# Lecture Notes: A Minibinder Against an LptE Family Protein

The target is an LptE family protein from Bacteroidota, and the sequence used here may be only one of its domains. In well-studied bacteria, LptE helps deliver lipopolysaccharide to the outer membrane. Every structure and every ranking in these notes comes from computation; nothing has been measured at the bench.

Target sequence: MRCLIQQSLWVLLAACVAASWGCGVYTPYGAQTAGAKTFSVDYFTPIAPLAGPEVGQKFTEALKDLIQRQSTLRWVTEGGDIQYSGRIVGYEVSTSAVSGGQEVASQNRLTMQVQVQYGHMMEPDLAFERTFSRFADFPATSDLFDVEQELVDEINEQLTQEVFNASLGNW

The binder is a helical minibinder of 67 residues.

Starting design: SEEELEKIGEELIKEIIETGEMNNIDKWIFYKLVKLNRKIGLEVYRTVSEYSEELKEKALKVVEKAQ

Modelled complex:
């Protein structure tokens, strides 16, 4: 009697492990494409007045690169099954922390806001238009001239991950 | 747009004159104006430079960095 119960427990454990491997682990190549094979990313135009064309280009390329790495979708210049477009709508620096009382900024913050339009040719209900906002803090003693592009890269990593999660992530 | 950059330049000048100094955020805005529209950036430089010799020296460093 005890040998039958232990064998059943062993078989049950093996089935649970196999079931865990069979369905959940490989489904996401990091993306839920819903039948799409291709994607396109239009240039994200910077309309924020202090965002130069390089900010729009860096975001556009970062999004393209992330989707290529994290999905099975093939990039096309225009007219993909999945389409991203939008604008850089915010690009500002502000004080984020003060130390030594009320008088001395210790941290500054670069904030980027991107309006993203997502469309899916086969699943129109998945489409959205949404604004994403992320930031990077830096020491107030640092020259922003020297670190701006590094901060943009850091912010773009956060922004593109959020866009990916909202569009191709957990449906 | 050029209109938005002109407005930012006017606001920057006003802030610098009211405070009598150019902080790191002001320097960066000025730098971006010079990079994005040299006409507007140089107008900010000219105006701020007339206010004090200290501000002229700081503004020159920003213009040199933008080139």
């Amino acid at each position: 009697m005890r040998c039958l119960i232990q064998q059943s427990l062993w078989v049950l454990l093996a089935a649970c492990v196999a079931a865990s491997w069979g369905c959940g682990v490989y489904t996401p190549y990091g993306a839920q494409t819903a039948g799409a094979k291709t994607f396109s990313v239009d240039y994200f135009t910077p309309i924020a007045p202090l965002a130069g064309p390089e900010v729009g280009q860096k975001f556009t390329e970062a999004l393209k690169d992330l989707i290529q790495r994290q999905s099975t979708l093939r990039w096309v210049t225009e007219g993909g099954d999945i389409q991203y477009s939008g604008r850089i709508v915010g690009y500002e620096v502000s004080t984020s922390a003060v130390s030594g009382g009320q008088e001395v900024a210790s941290q500054n913050r670069l904030t980027m806001q991107v309006q993203v339009q997502y469309g899916h040719m086969m699943e129109p209900d998945l489409a959205f238009e949404r604004t994403f906002s992320r930031f990077a803090d830096f020491p107030a003693t640092s020259d922003l001239f020297d670190v701006e592009q590094e901060l943009v890269d850091e912010i773009n990593e956060q922004l593109t991950q959020e866009v990916f999660n909202a569009s191709l992530g957990n449906w | 747009s050029e209109e938005e950059l002109e407005k930012i330049g006017e606001e920057l000048i006003k802030e610098i004159i009211e405070t009598g100094e150019m902080n790191n955020i002001d320097k960066w805005i000025f730098y971006k104006l010079v990079k994005l529209n040299r006409k507007i950036g140089l107008e900010v430089y000219r105006t701020v430079s007339e206010y004090s010799e200290e501000l002229k020296e700081k503004a020159l460093k920003v213009v040199e960095k933008a080139q």

In the predicted complex, binder helix 2 does most of the work. Its W28 lies across the target's L50, Y91, V93 and L144 and hydrogen-bonds to E148. K32 forms salt bridges with the target's E54 and E148, I29 and L36 rest on L50, and Y31 and K27 lie against F145. N24 hydrogen-bonds to the backbone of A140, and I25 sits against V93, S94 and N108. From helix 1, L5 meets P49, while I8 meets P49 and L50. From helix 4, K65 touches F145 and pairs with D146. The target surface therefore mixes a greasy patch with acidic residues. Each variant below is compared with the running best, which at first is this design.

**Variants**

Variant 1 makes three edits: E4A, L5A and N37S. Predicted affinity is higher, and all three carry forward. In helix 1, E4 only grazes the target's I47 and P49, whereas A4 settles on P49. L5 rests on P49 before the change, and A5 has no lasting contact. Residue 37, in a loop, touches nothing on the target either way. N24 also loses its hydrogen bond to A140, so the contacts alone don't explain the gain, and the three edits can't be separated.

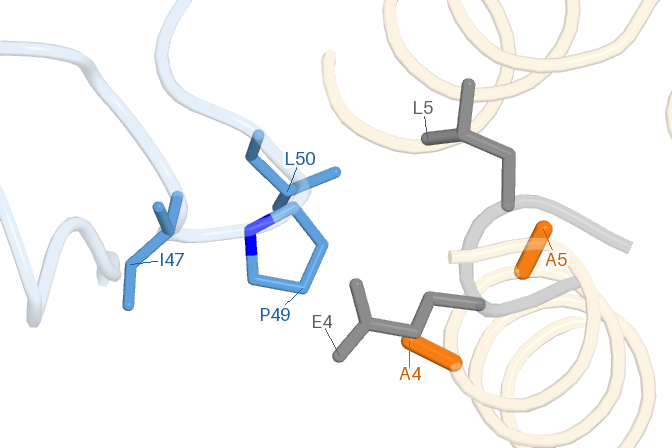
E4A and L5A beside target residues I47, P49 and L50, with old side chains gray, new ones orange and the target's residues blue. In every panel, a dashed line is a polar contact in that particular model; the description keeps to bonds found in a majority of the models.

Variant 2 makes one edit, I8V, in helix 1. It is favored by the calculation and becomes the running best. Both side chains sit against the target's P49 and L50, so the greasy contact survives the loss of some bulk. Elsewhere, the backbone of S1 now hydrogen-bonds with the backbone of I47, and L33 and L36 both reach L50. Valine's smaller size may allow a better fit here, and because the edit is alone, the gain belongs to it.

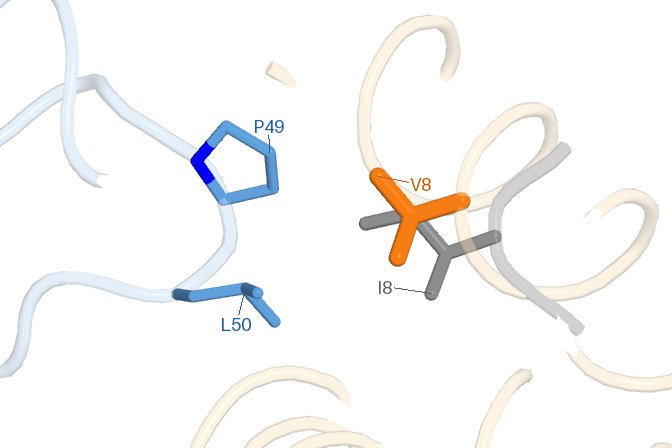
I8V with target residues P49 and L50.

Variant 3 makes one edit, K27V, in helix 2. Predicted affinity is lower, so K27 stays. The lysine only brushes the target's F145, while the valine rests on it more fully. Yet L36, further along the helix, loses its contacts with L50, A51 and G52. A local gain in greasy contact doesn't guarantee a better design; why L36 lets go is not clear from the contacts.

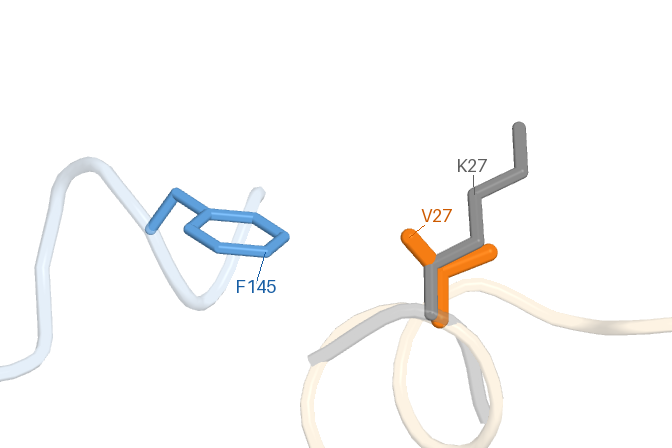
K27V with target residue F145.

Variant 4 makes three edits in helix 2: K27M, I29W and Y31A. It is strongly disfavored by the calculation, and the running best stands. Beforehand, I29 sits on the target's L50, Y31 lies against F145 and K27 lightly touches F145. Afterward, the model gives no trustworthy placement, so the new contacts can't be read. Y31A removes an aromatic ring that faces F145, which may contribute, but the edits arrive together and the blame can't be divided.

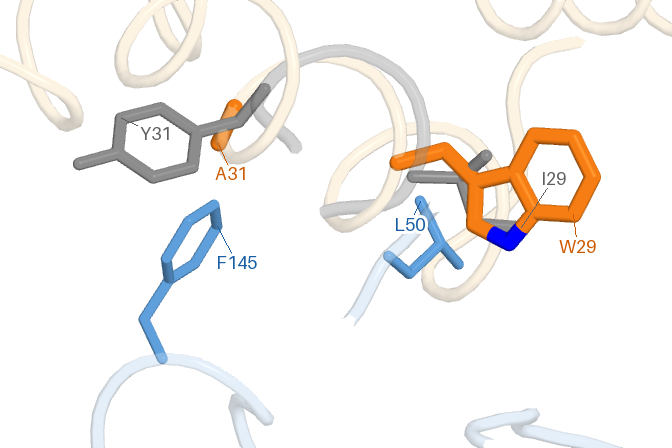
I29W and Y31A with target residues L50 and F145.

Variant 5 makes three edits: A4G, N24Q and R38P. Predicted affinity is higher, and all three are kept. In helix 1, A4 rests on the target's P49, while G4 scarcely meets it. In helix 2, N24 only skims F145, but the side chain of Q24 hydrogen-bonds to the backbone of A140, S142 and L144. Residue 38 has no lasting target contact before or after. Glutamine's longer polar side chain plausibly helps it reach that backbone, though no variant tests N24Q alone.

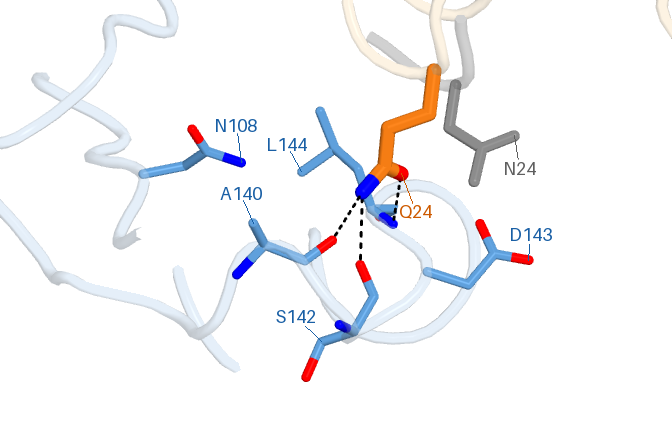
N24Q with target residues N108, A140, S142, D143 and L144.

Variant 6 makes three edits: S1T, I29M and L36E. Predicted affinity is lower, and none is adopted. T1 keeps the backbone hydrogen bond with the target's I47, and M29 stays on L50 as I29 did. L36 lies against L50, A51 and G52; E36 holds A51 and G52 but loses L50, and its negative charge comes near the like charge of E54. That repulsion is a likely contributor, although the other two edits could also matter.

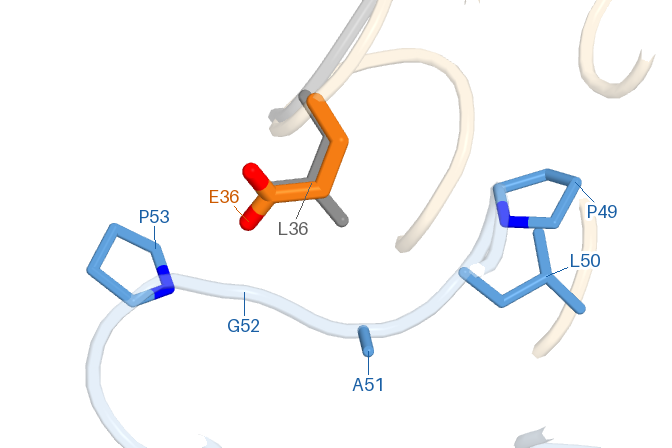
L36E with target residues P49, L50, A51, G52 and P53.

Variant 7 makes three edits: G4I, W28N and L36Y. It is strongly disfavored by the calculation, and the running best is unchanged. W28 spans the target's L50, Y91, V93, L144 and F145 while hydrogen-bonding to E148. N28 keeps that hydrogen bond but touches only L144 and F145 besides. Neither I4 nor Y36 finds a lasting contact, and the whole binder shifts on the target. Losing the large aromatic side chain probably weakens the greasy center, but the three edits are not separated.

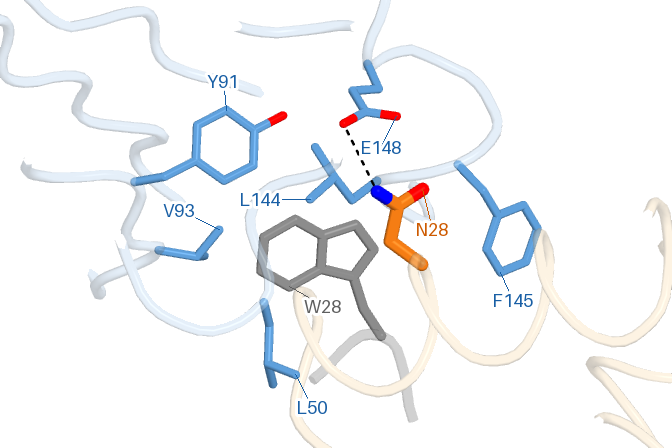
W28N with target residues L50, Y91, V93, L144, F145 and E148.

Variant 8 makes three edits in helix 1: G4E, A5L and V8I. Predicted affinity is much lower, and the running best holds. E4 only skims the target's I47 and P49, L5 sits on P49 where A5 barely reached it, and I8 covers P49 and L50 just as V8 did. Meanwhile the S1 backbone bond with I47 disappears, W28 leaves F145 and K32 leaves L50. The added bulk may disturb the fit, but this set cannot say which edit is responsible.

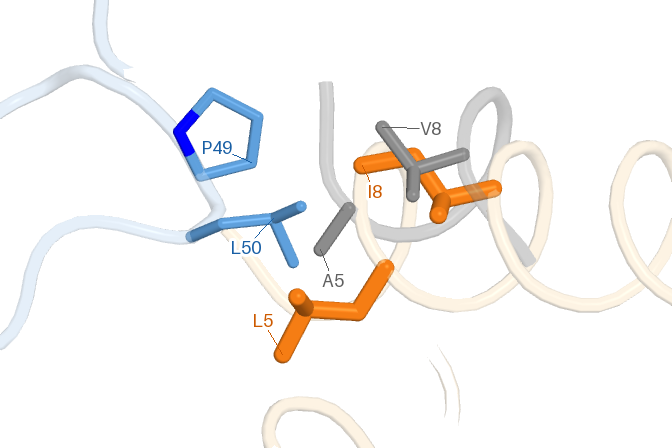
V8I and A5L with target residues P49 and L50.

Variant 9 makes three edits in helix 2: I25H, K27V and I29F. It is strongly disfavored by the calculation, and none is kept. I25 rests on the target's V93; H25 instead packs against N108 and hydrogen-bonds to it. V27 gains contact with F145, and F29 stays on L50 as I29 did. Q24, however, loses its hydrogen bonds to the backbone of A140 and L144. Trading greasy I25 for polar histidine may cost contact at V93, though the combined edits leave this open.

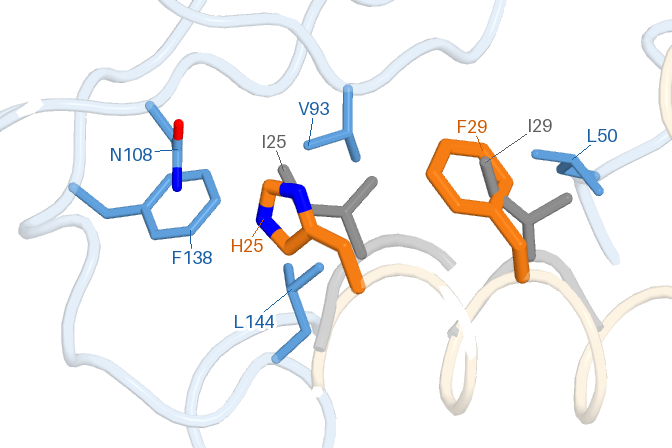
I25H and I29F with target residues L50, V93, N108, F138 and L144.

Variant 10 makes one edit, W28R, in the middle of helix 2. Predicted affinity is much lower, and W28 stays. The tryptophan covers the target's L50, Y91, V93, L144 and F145 and hydrogen-bonds to E148. With arginine, the model offers no reliable placement, so its contacts are unknown. Arginine's positive charge could suit E148, but it cannot replace a broad aromatic surface, which is the likely reason for the drop. The edit is alone, so the loss is its own.

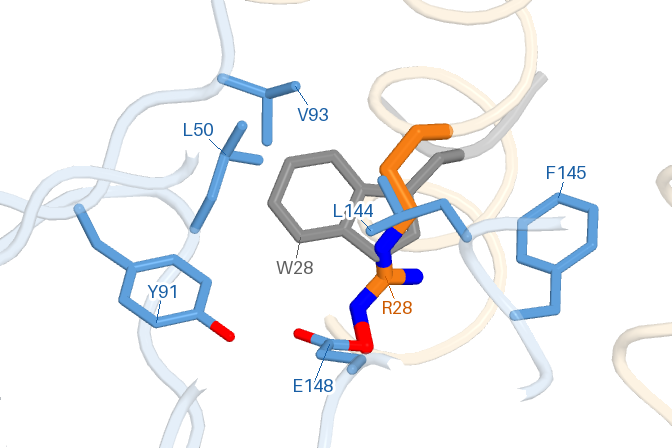
W28R with target residues L50, Y91, V93, L144, F145 and E148.

Variant 11 makes three edits in helix 2: I29T, Y31F and L33I. It is strongly disfavored by the calculation, and the running best remains. I29 and L33 both rest on the target's L50, but T29 and I33 scarcely reach it. F31 holds F145 as Y31 did. The S1 backbone bond with I47 is lost, and L36 leaves A51 and G52. Weaker greasy cover over L50 is a reasonable explanation, with the share of each edit unknown.

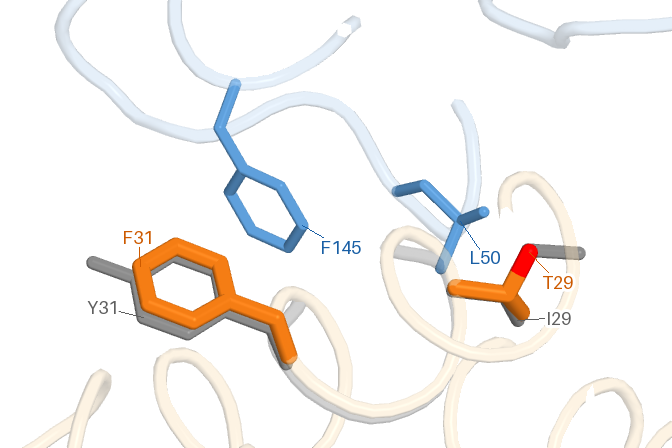
Y31F and I29T with target residues L50 and F145.

Variant 12 makes one edit, L36Y, near the end of helix 2. Predicted affinity is essentially unchanged, and L36 is retained. The leucine lies against the target's L50, A51 and G52. The tyrosine keeps A51 and G52, gives up L50, and adds P53 along with a hydrogen bond to E54. The new polar and greasy contacts may roughly offset the lost one.

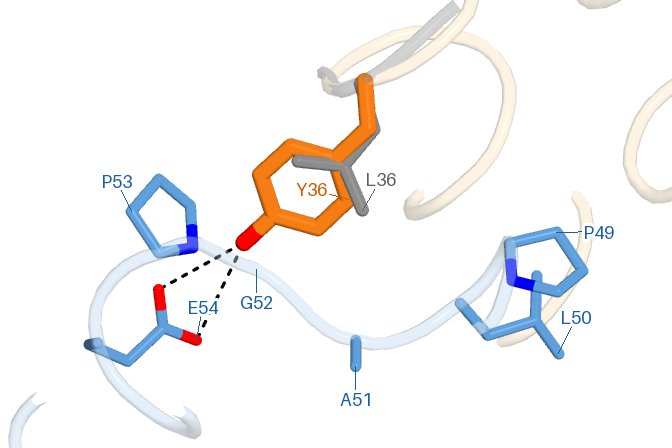
L36Y with target residues P49, L50, A51, G52, P53 and E54.

Variant 13 makes three edits: G4A, F30L and K58I. The calculation sees no real difference, and the running best stays. In helix 1, A4 settles on the target's P49, which G4 only grazes. Residue 30 in helix 2 and residue 58 in helix 4 have no lasting target contact before or after. The small added contact at P49 evidently brings no net gain in this combination.

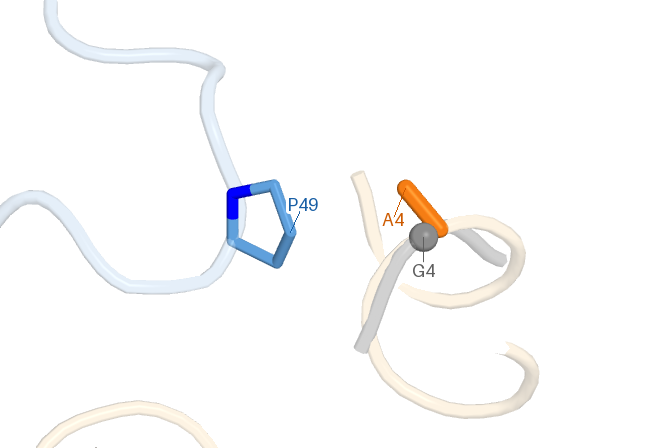
G4A with target residue P49.

Variant 14 makes three edits in helix 2: Q24L, Y31L and L36N. Predicted affinity is lower, and none carries forward. The side chain of Q24 hydrogen-bonds to the backbone of the target's A140, S142 and L144; L24 rests on D143 instead. L31 still meets F145. N36 swaps greasy contact with L50, A51 and G52 for hydrogen bonds to the backbone of P49 and L50. Leucine cannot supply the side-chain hydrogen bonds of Q24, a probable cost, but the edits are not isolated.

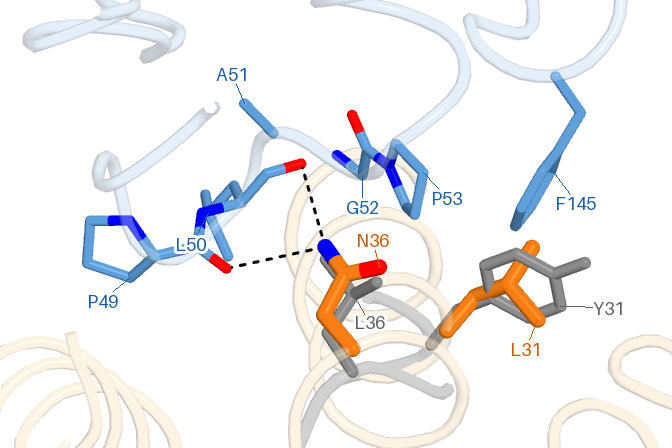
L36N and Y31L with target residues P49, L50, A51, G52, P53 and F145.

Variant 15 makes three edits: S1Q, A5V and L33M. It is disfavored by the calculation, and the running best is kept. S1 bonds through its backbone with the target's I47; Q1 instead lies against I47, A48 and P49, and its side chain hydrogen-bonds to the backbone of A48 and A51. V5 rests on P49, which A5 barely meets, while M33 only skims L50 where L33 sat firmly. More contact at one end doesn't rescue the design, and the contacts don't settle which edit hurts.

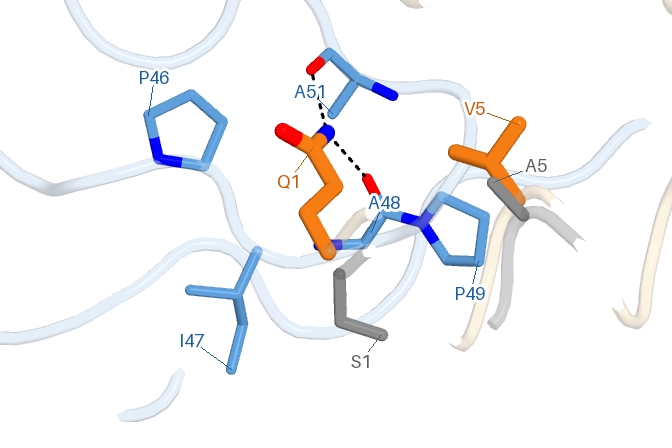
S1Q and A5V with target residues P46, I47, A48, P49 and A51.

Variant 16 makes one edit, A5L, in helix 1. Predicted affinity is much lower, and A5 stays. The alanine hardly touches the target's P49, whereas the leucine rests on it. Even so, the S1 backbone bond with I47 is lost, W28 leaves F145 and K32 leaves L50. Leucine's extra size may be poorly accommodated here; being alone, the edit owns the loss.

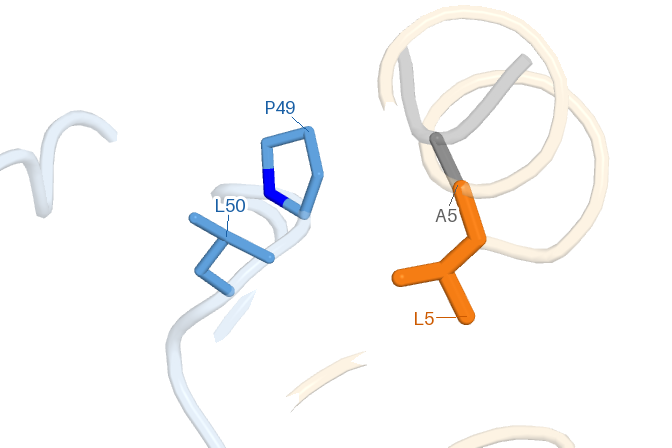
A5L with target residues P49 and L50.

**The final design**

The overall best is the design from variant 5, which carries E4G, L5A, I8V, N24Q, N37S and R38P relative to the start. Its predicted affinity is far higher than the starting design's, and its interface is modelled with confidence.

Final design: SEEGAEKVGEELIKEIIETGEMNQIDKWIFYKLVKLSPKIGLEVYRTVSEYSEELKEKALKVVEKAQ

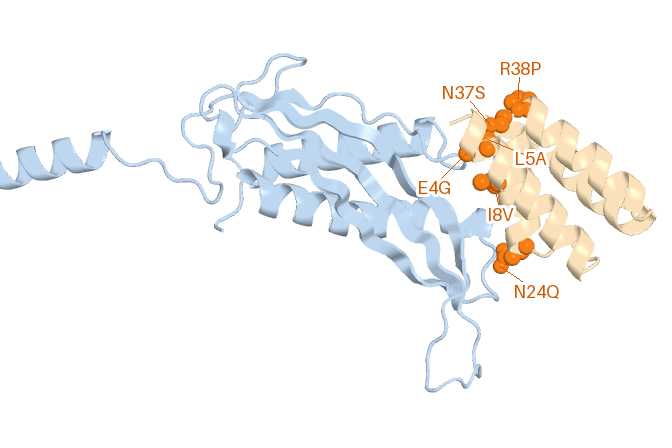
The whole final complex, with the target pale blue, the binder pale orange and the side chains that differ from the start as orange spheres.

**What this target wants from a binder**

The predictions favor a large aromatic residue at the center: W28 covers the target's greasy patch and bonds with E148, and both replacements tried fall far behind, arginine on its own. Around it, I29 and L33 give greasy cover over L50, and I25 does so at V93. Edits at these three positions always come in losing groups, so keeping them is sensible but not proven. The same caution applies to Y31 against F145.

Polar and charged residues matter at the edges. Q24 suits the exposed backbone of A140, S142 and L144, and K32 pairs with the acidic E54 and E148, though K32 is never varied. K27 is best left alone, since valine there lowers predicted affinity even by itself. At position 36, leucine and tyrosine are predicted to perform alike, while a negative charge near E54 looks unwise.

Helix 1 favors restraint beside P49 and L50. Valine at position 8 is predicted to beat isoleucine, and alanine at position 5 clearly beats leucine. At position 4, glycine or alanine appears adequate, while the larger side chains occur only in losing groups. The broad lesson is to avoid judging an edit by its own new contact: A5L and K27V both gain one, yet the predictions disfavor both.